Substitutions in an antibody Fv against a cupin domain

The starting design is an antibody Fv modelled against a Cupin type-2 domain-containing protein, with its heavy chain (HC) making most of the contact and its light chain (LC) at one edge. Every structure and outcome here reflects how a prediction model sees the interface, and none comes from an experiment.

Target: MEKVNADELEYRNTVSGPKYLFRGPRIDWGLIRFLPGETLGAHKHNQVEETFYFTSGTGLFVADGLEYDIAPGDAFRLEPGEVHDVVNNGDEPLDAVFIKHVYRPDDKVSVEP

Starting design: VH: EVQLVESGGGLVQPGGSLRLSCAASGFTFKYLDMHWVRQAPGKGLEWVASIFPISDRTYYADSVKGRFTISADTSKNTAYLQMNSLRAEDTAVYYCARGSPADGFGGAMAYWGQGTLVTVSS VL: DIQMTQSPSSLSASVGDRVTITCRASQSINVVVAWYQQKPGKAPKLLIYSDDMLQSGVPSRFSGSRSGTDFTLTISSLQPEDFATYYCQQIDYGEEITWTFGQGTKVEIK

The predicted pose of the binder on its target:
Amino acid sequence: MEKVNADELEYRNTVSGPKYLFRGPRIDWGLIRFLPGETLGAHKHNQVEETFYFTSGTGLFVADGLEYDIAPGDAFRLEPGEVHDVVNNGDEPLDAVFIKHVYRPDDKVSVEP
Amino acid sequence: EVQLVESGGGLVQPGGSLRLSCAASGFTFKYLDMHWVRQAPGKGLEWVASIFPISDRTYYADSVKGRFTISADTSKNTAYLQMNSLRAEDTAVYYCARGSPADGFGGAMAYWGQGTLVTVSS
Amino acid sequence: DIQMTQSPSSLSASVGDRVTITCRASQSINVVVAWYQQKPGKAPKLLIYSDDMLQSGVPSRFSGSRSGTDFTLTISSLQPEDFATYYCQQIDYGEEITWTFGQGTKVEIK
């Protein structure tokens, strides 16, 4: 059994971006925070399924050129190959859990939107 | 291919106005951050203004607040810098730059135009 | 007002040398650093983003790191094409995001 506490870990840039709680061997997941104006960046995964569950804030989920409003409690599941992005166009932090199945660290491909 | 082309530079008297354009191609304009950065002759780089077109958020350096306005027209894939009340110290090459999908959180400037010269002189 | 102190302002080095350039931010929280290379008459080129992430197409001899408020660009083995001016850029996240360039470091052949 392995225990971590999210408050003892740092986001990638200290205040925002991904914060991985567990990385592999089968599932890769953590918390992600978007400050106002931040985006994930358009990308896809070649073989990985990714799920987002939004816990607070508002924003836009962009998938295959379509925009979906984000509210707390919304969940999005992306099949491999689906191009997506997350945009915080609001005035407050946007927070989510992200889950990637299976662990493949080189599977992400940035895409020109 | 991602391309950024600046235009609208030239010679202008102090107190005058110019509008710079940055025509973008090769990507969907509204999802990426756009920036103006200037470089005075023989000097370093200075950030001027930024816009996030999808959220319509704009940011300005203190040296240009109240005088310059950044804007974007997503239907034309073009960013603009309206420069009013120009001063001699605004003389520079003005670059437009774009962020990267790989750095959505960072705001680093991955693609740059070739620049347009603005000269403010009597 | 956030300031980036970049050092040195210039340096001389030989091909094969390890080169280190440092920027110091006024704070270590809410900031990331990017590094750029510029050759005369050309637009800047992004090398490193988000402190230590290598931009696509940039040689692996370039690396970035952070220690507190000190941010470092390292060229592990200088090549002839690396003689240029290097800029750090702080991106400070707050309600009003700001971008601040260091004053530059000119890397010259010895």
């Amino acid at each position: 059994m392995e225990k971590v506490n999210a408050d003892e870990l740092e986001y990638r840039n200290t205040v925002s971006g991904p914060k991985y709680l567990f990385r592999g061997p089968r599932i890769d997941w953590g918390l992600i925070r978007f400050l106002p104006g931040e985006t994930l960046g358009a990308h896809k995964h070649n073989q990985v399924e990714e799920t987002f569950y939004f816990t607070s804030g508002t924003g836009l989920f962009v998938a295959d050129g379509l925009e979906y409003d984000i509210a707390p409690g919304d969940a999005f599941r992306l099949e491999p190959g689906e191009v997506h992005d997350v945009v915080n166009n609001g005035d407050e932090p946007l927070d989510a859990v992200f889950i990637k199945h299976v662990y493949r660290p080189d599977d992400k491909v940035s895409v020109e939107p | 291919e991602v391309q950024l082309v600046e235009s609208g530079g030239g010679l202008v008297q102090p107190g005058g106005s110019l509008r710079l354009s940055c025509a973008a191609s090769g990507f969907t304009f509204k999802y990426l951050d756009m920036h103006w950065v200037r470089q005075a002759p023989g000097k370093g780089l200075e950030w001027v203004a930024s816009i996030f077109p999808i959220s319509d958020r704009t940011y300005y350096a203190d040296s240009v607040k109240g005088r310059f306005t950044i804007s974007a027209d997503t239907s034309k894939n073009t960013a603009y810098l309206q420069m009013n009340s120009l001063r001699a110290e605004d003389t520079a090459v003005y670059y437009c730059a774009r962020g990267s999908p790989a750095d959505g959180f960072g705001g680093a400037m991955a693609y740059w135009g070739q620049g347009t010269l603005v000269t403010v002189s009597s | 007002d956030i300031q980036m102190t970049q050092s040195p302002s210039s340096l001389s080095a030989s091909v094969g040398d390890r080169v280190t350039i440092t920027c110091r931010a006024s704070q270590s929280i809410n900031v990331v650093v990017a590094w750029y290379q510029q050759k005369p008459g050309k637009a800047p080129k992004l090398l490193i983003y988000s402190d230590d992430m290598l931009q696509s197409g940039v040689p692996s001899r370039f690396s970035g790191s952070r220690s507190g408020t000190d941010f470092t660009l390292t060229i592990s083995s200088l090549q002839p094409e690396d003689f240029a001016t290097y800029y750090c850029q702080q991106i400070d996240y707050g309600e009003e995001i700001t971008w601040t360039f260091g004053q530059g470091t000119k890397v010259e052949i010895k």

Numbering is sequential along each chain, and residues without an HC or LC label belong to the target. HC CDR1 lies against the target's C-terminal P113 and the strands bearing V62 and E67. HC CDR2 reaches the loops around P36 and N89, while HC CDR3 stretches from E112 to the region of F34 and T39. LC CDR1 meets the loop from N13 to V15. Each variant is built on, and compared with, the best design so far: the incumbent.

HC Y111H is predicted to be tolerated, with no real change. This CDR3 tyrosine only grazes E112, and the smaller histidine ring does the same. LC N30 loses its packing with V15, at no apparent cost. The starting design remains the incumbent.

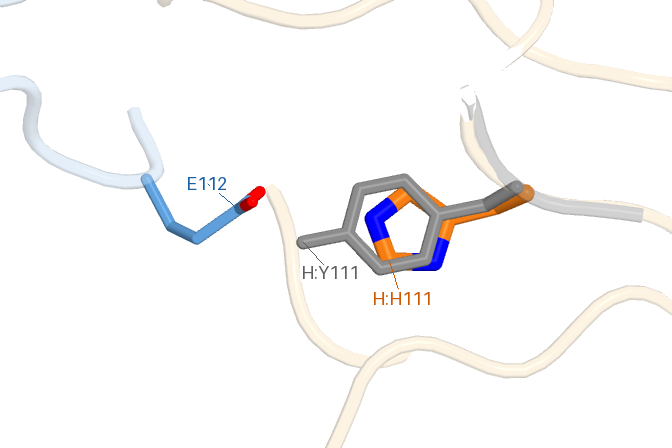
HC Y111H near E112, with the old side chain in gray, the new one in orange and the target in blue. In every panel, a dashed line is a polar contact in that particular model; the text counts only contacts that most of the models share.

HC Y31G/R57H is predicted to be severely damaging, and no reliable pose emerges. In the incumbent, HC Y31 rests against V62, E67 and P113 and hydrogen-bonds to E67. HC R57 lies along P36, hydrogen-bonds to the G90 backbone and forms a salt bridge with D91. Glycine has no side chain, and histidine is shorter than arginine and mostly neutral, so either change could be responsible.

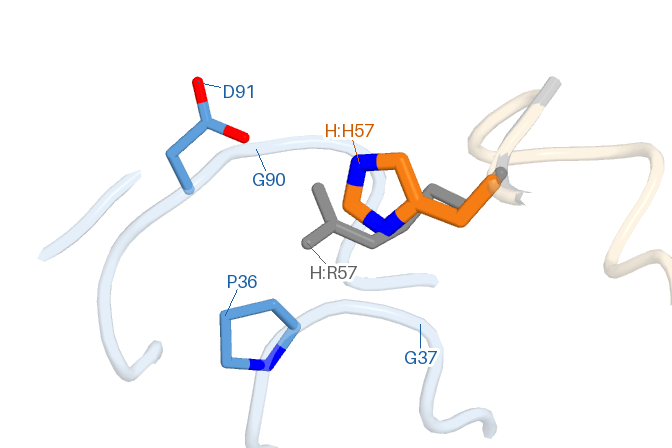
HC R57H, laid onto the earlier pose, with P36, G37, G90 and D91.

HC L32F/LC V31Y also underperforms badly in silico, leaving the placement of the Fv uncertain. Both are CDR1 positions: the leucine sits against P113, and the valine brushes N13. The aromatic replacements may be too bulky, though there is no dependable structure to show which, if either, is crowded.

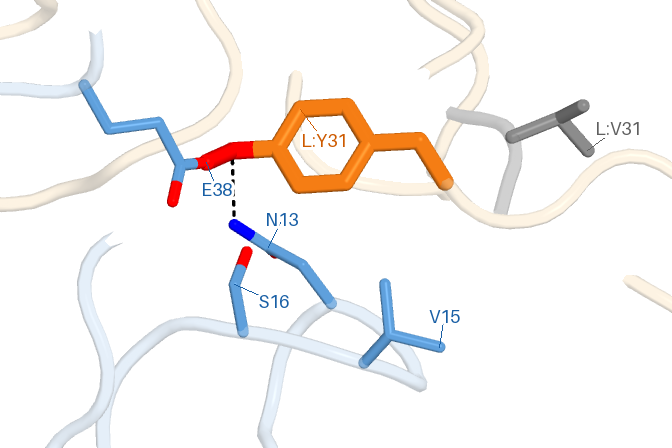
LC V31Y with N13, V15, S16 and E38.

HC R57D is predicted to impair binding sharply, again without a trustworthy pose. Here the arginine is changed alone. Aspartate puts a negative charge where a positive one paired with D91, and it cannot donate the hydrogen bond to G90. The inference is that this loop favors a long, cationic partner.

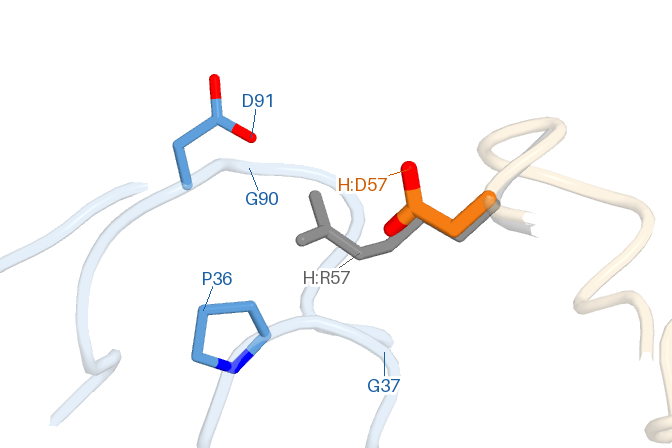
HC R57D, laid onto the earlier pose, with P36, G37, G90 and D91.

HC F52T/R57L is predicted to be highly damaging, and the model cannot settle on a complex. Threonine removes the CDR2 ring that covers G37. Leucine might preserve some nonpolar contact with P36, but offers nothing polar to G90 or D91. That fits a need for arginine, although the two effects cannot be separated.

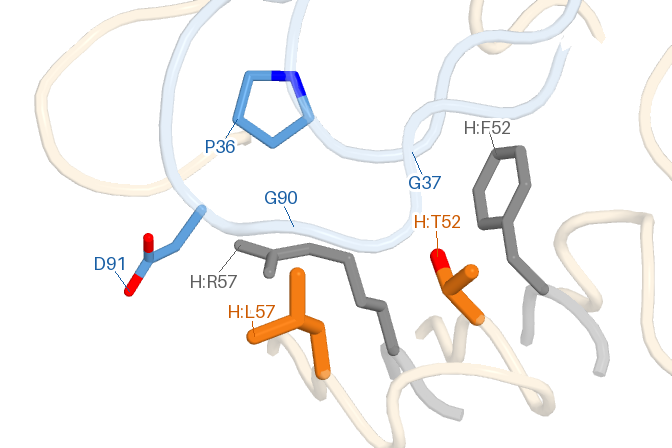
HC F52T/R57L with P36, G37, G90 and D91.

HC F52Y/F105L underperforms in silico, though less drastically. HC F105, in CDR3, nestles among G17, I32, F34, E38 and L40, and its backbone hydrogen-bonds to that of T39. Leucine retains only the E38 contact. Meanwhile HC Y52 scarcely reaches G37, and HC P101 loses G41. The vacated hydrophobic patch is a plausible cause, but the tyrosine may contribute. The starting design still stands.

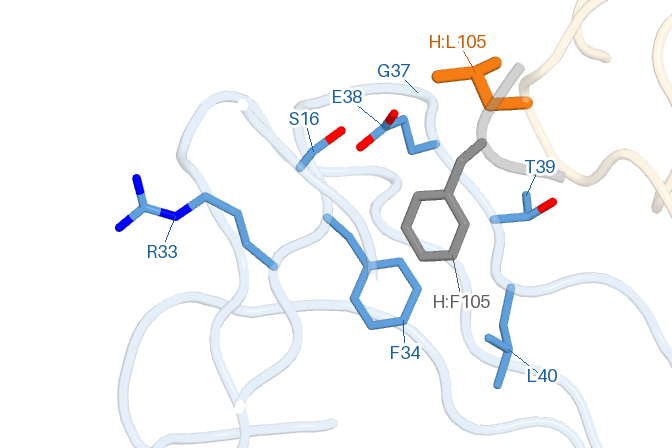
HC F105L with S16, R33, F34, G37, E38, T39 and L40.

LC Y93F/W99R is predicted to improve binding and becomes the incumbent. Both positions are in CDR3. LC Y93 makes only glancing contact with N13, L35 and E38, whereas phenylalanine, lacking the hydroxyl, settles against N13. Neither tryptophan nor arginine at LC 99 touches the target consistently, and HC F52 loses its hold on G37. These modest shifts do not clearly explain the gain, and neither substitution can take sole credit.

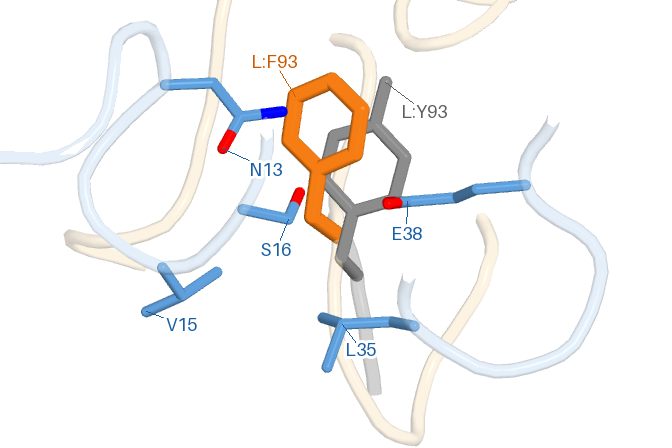
LC Y93F with N13, V15, S16, L35 and E38.

HC I54V/LC N30W falls far short of the new incumbent in silico. HC I54, in CDR2, spans the nonpolar L60 and V87, while valine, a carbon shorter, reaches only V87. LC W30 keeps the asparagine's contact with V15 and also leans on T14. Losing L60 may matter, or the large indole may fit poorly despite its added contact.

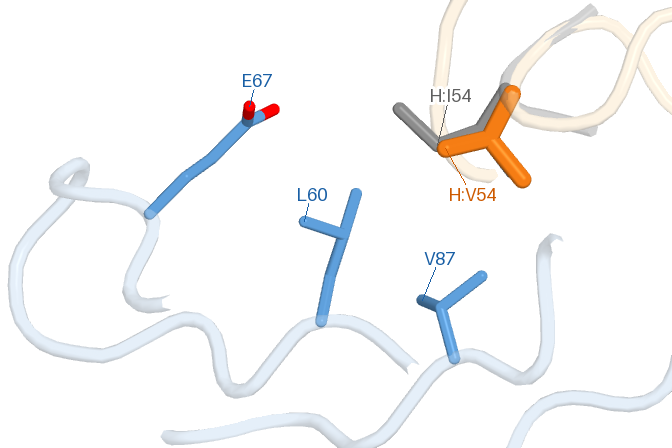
HC I54V with L60, E67 and V87.

HC K30A/R57K is predicted to be very damaging, and the Fv adopts a different pose. Alanine gives up the salt bridge between HC K30 and E67. HC K57 leaves P36, G90 and D91, instead pairing with E10 and touching T14. Lysine keeps arginine's charge but lacks its flat, hydrogen-bonding guanidinium group. With the E67 bridge removed too, this variant cannot show whether lysine alone would serve.

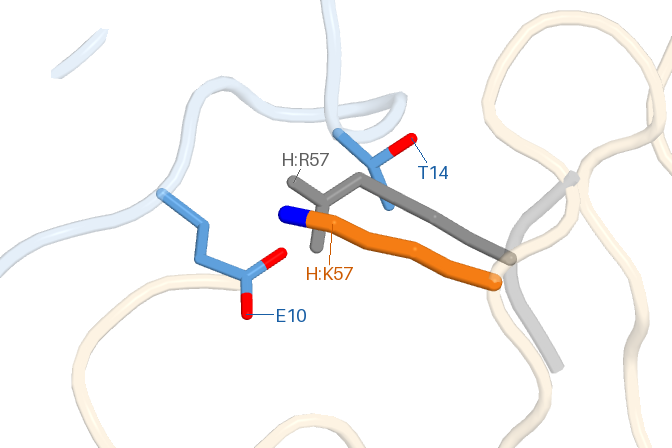
HC R57K with E10 and T14, the old binder laid onto the new pose.

HC R98K is predicted to impair binding greatly and yields no convincing pose. HC R98, at the base of CDR3, forms a salt bridge with E112. Since lysine is also positive, charge alone seems insufficient. Arginine's reach and hydrogen-bond geometry may be needed to hold E112 or to support the CDR3 loop itself.

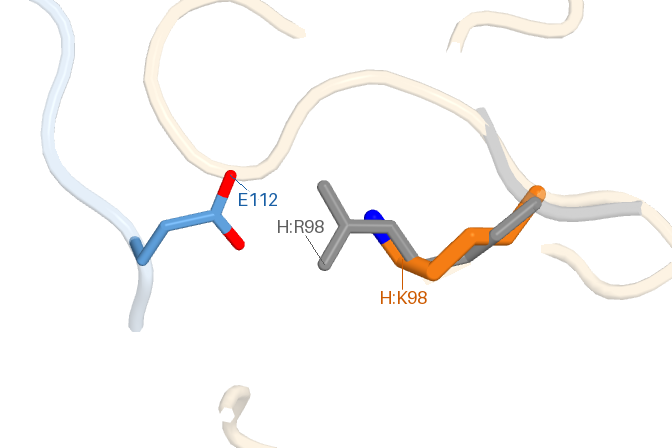
HC R98K, laid onto the earlier pose, with E112.

HC S55W/LC V32S underperforms by a wide margin in silico, with no credible docking arrangement. HC S55 sits against N89, where tryptophan may not have room. LC V32 only skims N13, but serine could alter the local packing of its loop. Either explanation remains a guess.

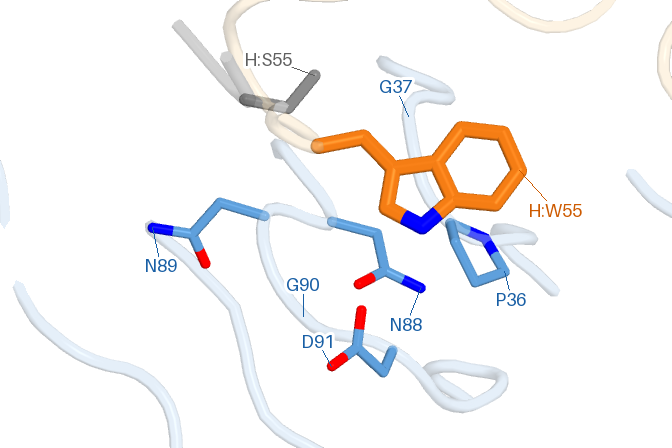
HC S55W with P36, G37, N88, N89, G90 and D91.

HC P101K is predicted to be strongly damaging. The CDR3 proline fits against G41, V111 and E112, and lysine keeps only E112, now with a salt bridge. Elsewhere, HC D103 pairs with R12, HC G104 hydrogen-bonds to the T39 backbone and HC F52 regains G37. However, HC Y31 loses P113, HC I54 loses V87 and HC R57 loses P36. Proline's compact, rigid ring probably positions the loop in a way that added charge pairs cannot make up for.

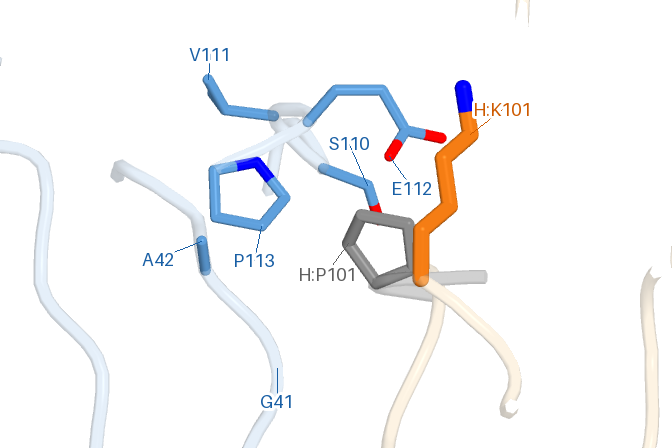
HC P101K with G41, A42, S110, V111, E112 and P113.

HC D33W is predicted to be advantageous and is carried forward alongside LC Y93F/W99R. The CDR1 aspartate has no lasting contact with the target. Tryptophan lies against G37 and hydrogen-bonds to its backbone, a natural match because glycine leaves the main chain accessible to a flat ring. HC F52 also engages G37, T39 and V87. These gains apparently outweigh the lost contacts of HC Y31 with P113, HC I54 with V87 and HC P101 with G41.

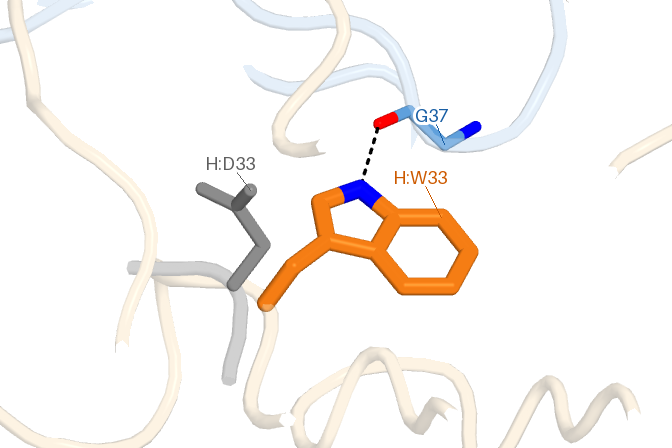
HC D33W with G37.

HC I54W underperforms this incumbent in silico. The isoleucine now touches L60 and N89, and tryptophan keeps both while adding E67. HC P101 recovers G41, and HC F105 trades N13 for G17 and I32. The richer contacts do not account for the decline, although a bulky ring beside the charged E67 may be an awkward fit. Isoleucine stays.

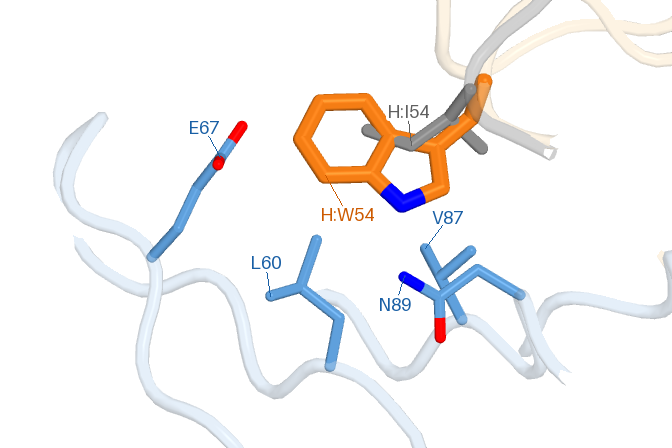
HC I54W with L60, E67, V87 and N89.

HC A102H is predicted to be tolerated, leaving the design about level. The CDR3 alanine is just within reach of S110, whereas histidine rests against it and forms a hydrogen bond. Next door, HC P101 loses contact with E112, so the gain and loss may cancel. The incumbent keeps its alanine.

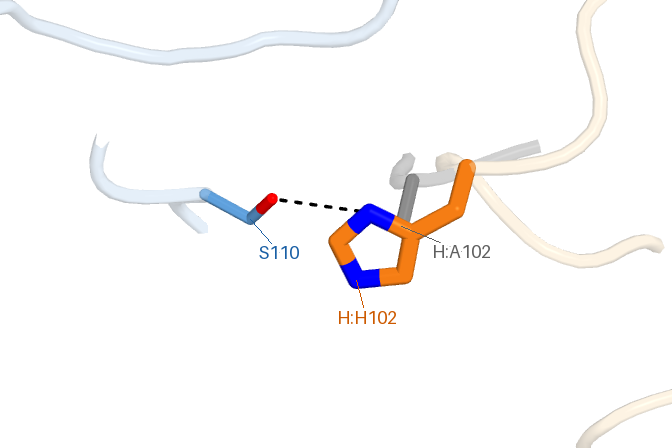
HC A102H with S110.

HC G106R outperforms the incumbent in silico and replaces it. The CDR3 glycine makes no stable contact, but arginine extends along N13, hydrogen-bonds to S16 and forms a salt bridge with E38. Its length and charge appear well suited to this polar, acidic spot beside the hydrophobic patch. HC F105 exchanges N13 for G17, HC P101 regains G41 and HC Y31 picks up V87.

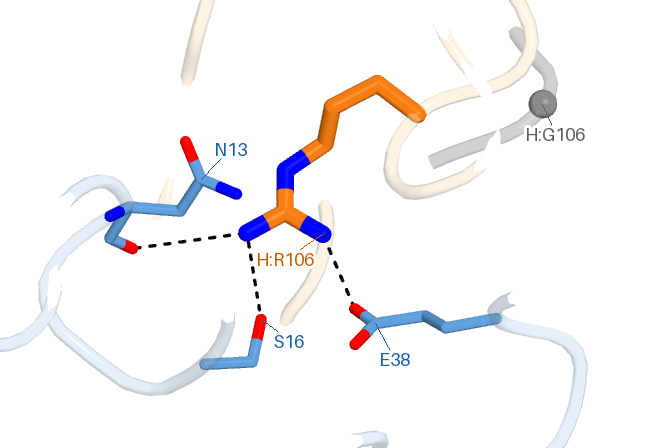
HC G106R with N13, S16 and E38, the old binder laid onto the new pose.

The best design overall combines HC D33W/G106R with LC Y93F/W99R. It is predicted to bind far better than the starting design, and its interface is modelled with confidence.

Final design: VH: EVQLVESGGGLVQPGGSLRLSCAASGFTFKYLWMHWVRQAPGKGLEWVASIFPISDRTYYADSVKGRFTISADTSKNTAYLQMNSLRAEDTAVYYCARGSPADGFRGAMAYWGQGTLVTVSS VL: DIQMTQSPSSLSASVGDRVTITCRASQSINVVVAWYQQKPGKAPKLLIYSDDMLQSGVPSRFSGSRSGTDFTLTISSLQPEDFATYYCQQIDFGEEITRTFGQGTKVEIK

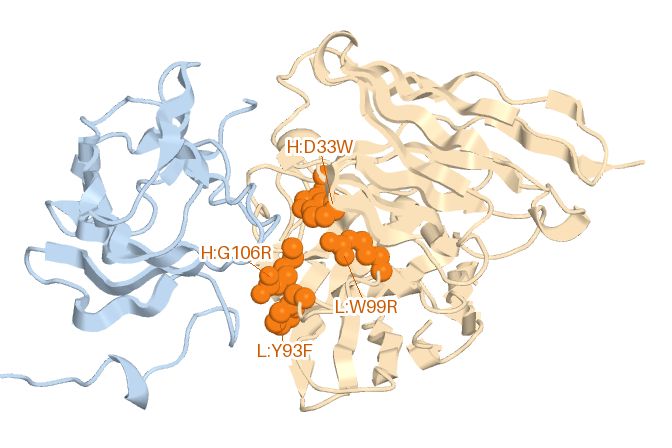
The final complex, with the target in pale blue, the binder in pale orange and side chains that differ from the start as orange spheres.

The predictions favor a binder that meets this target's acidic residues with arginine: HC R57 at D91, HC R98 at E112 and HC R106 at E38. They also favor a rigid proline at HC 101, by G41, and a tryptophan at HC 33 to cover G37 and hydrogen-bond to its backbone. Each of these is supported by a single substitution, as is the preference for isoleucine over tryptophan at HC 54, beside L60.

Other preferences rest on modelled contacts and paired substitutions, so they are less certain. Phenylalanine at HC 105 suits the patch of I32, F34 and L40, and another at HC 52 covers G37, T39 and V87. HC K30 and HC Y31 provide charge and a hydrogen bond for E67, while HC L32 meets P113. LC F93, which ends up against V15, is favored together with LC R99. HC 102 and HC 111 both accept histidine without benefit.

The predictions argue against an acid facing D91, lysine in place of HC R98 or HC P101, and probably a smaller side chain at HC 105. Extra bulk at positions already in contact warrants caution. The single substitutions that improve predicted binding both put a well-matched side chain where the binder had no steady contact before.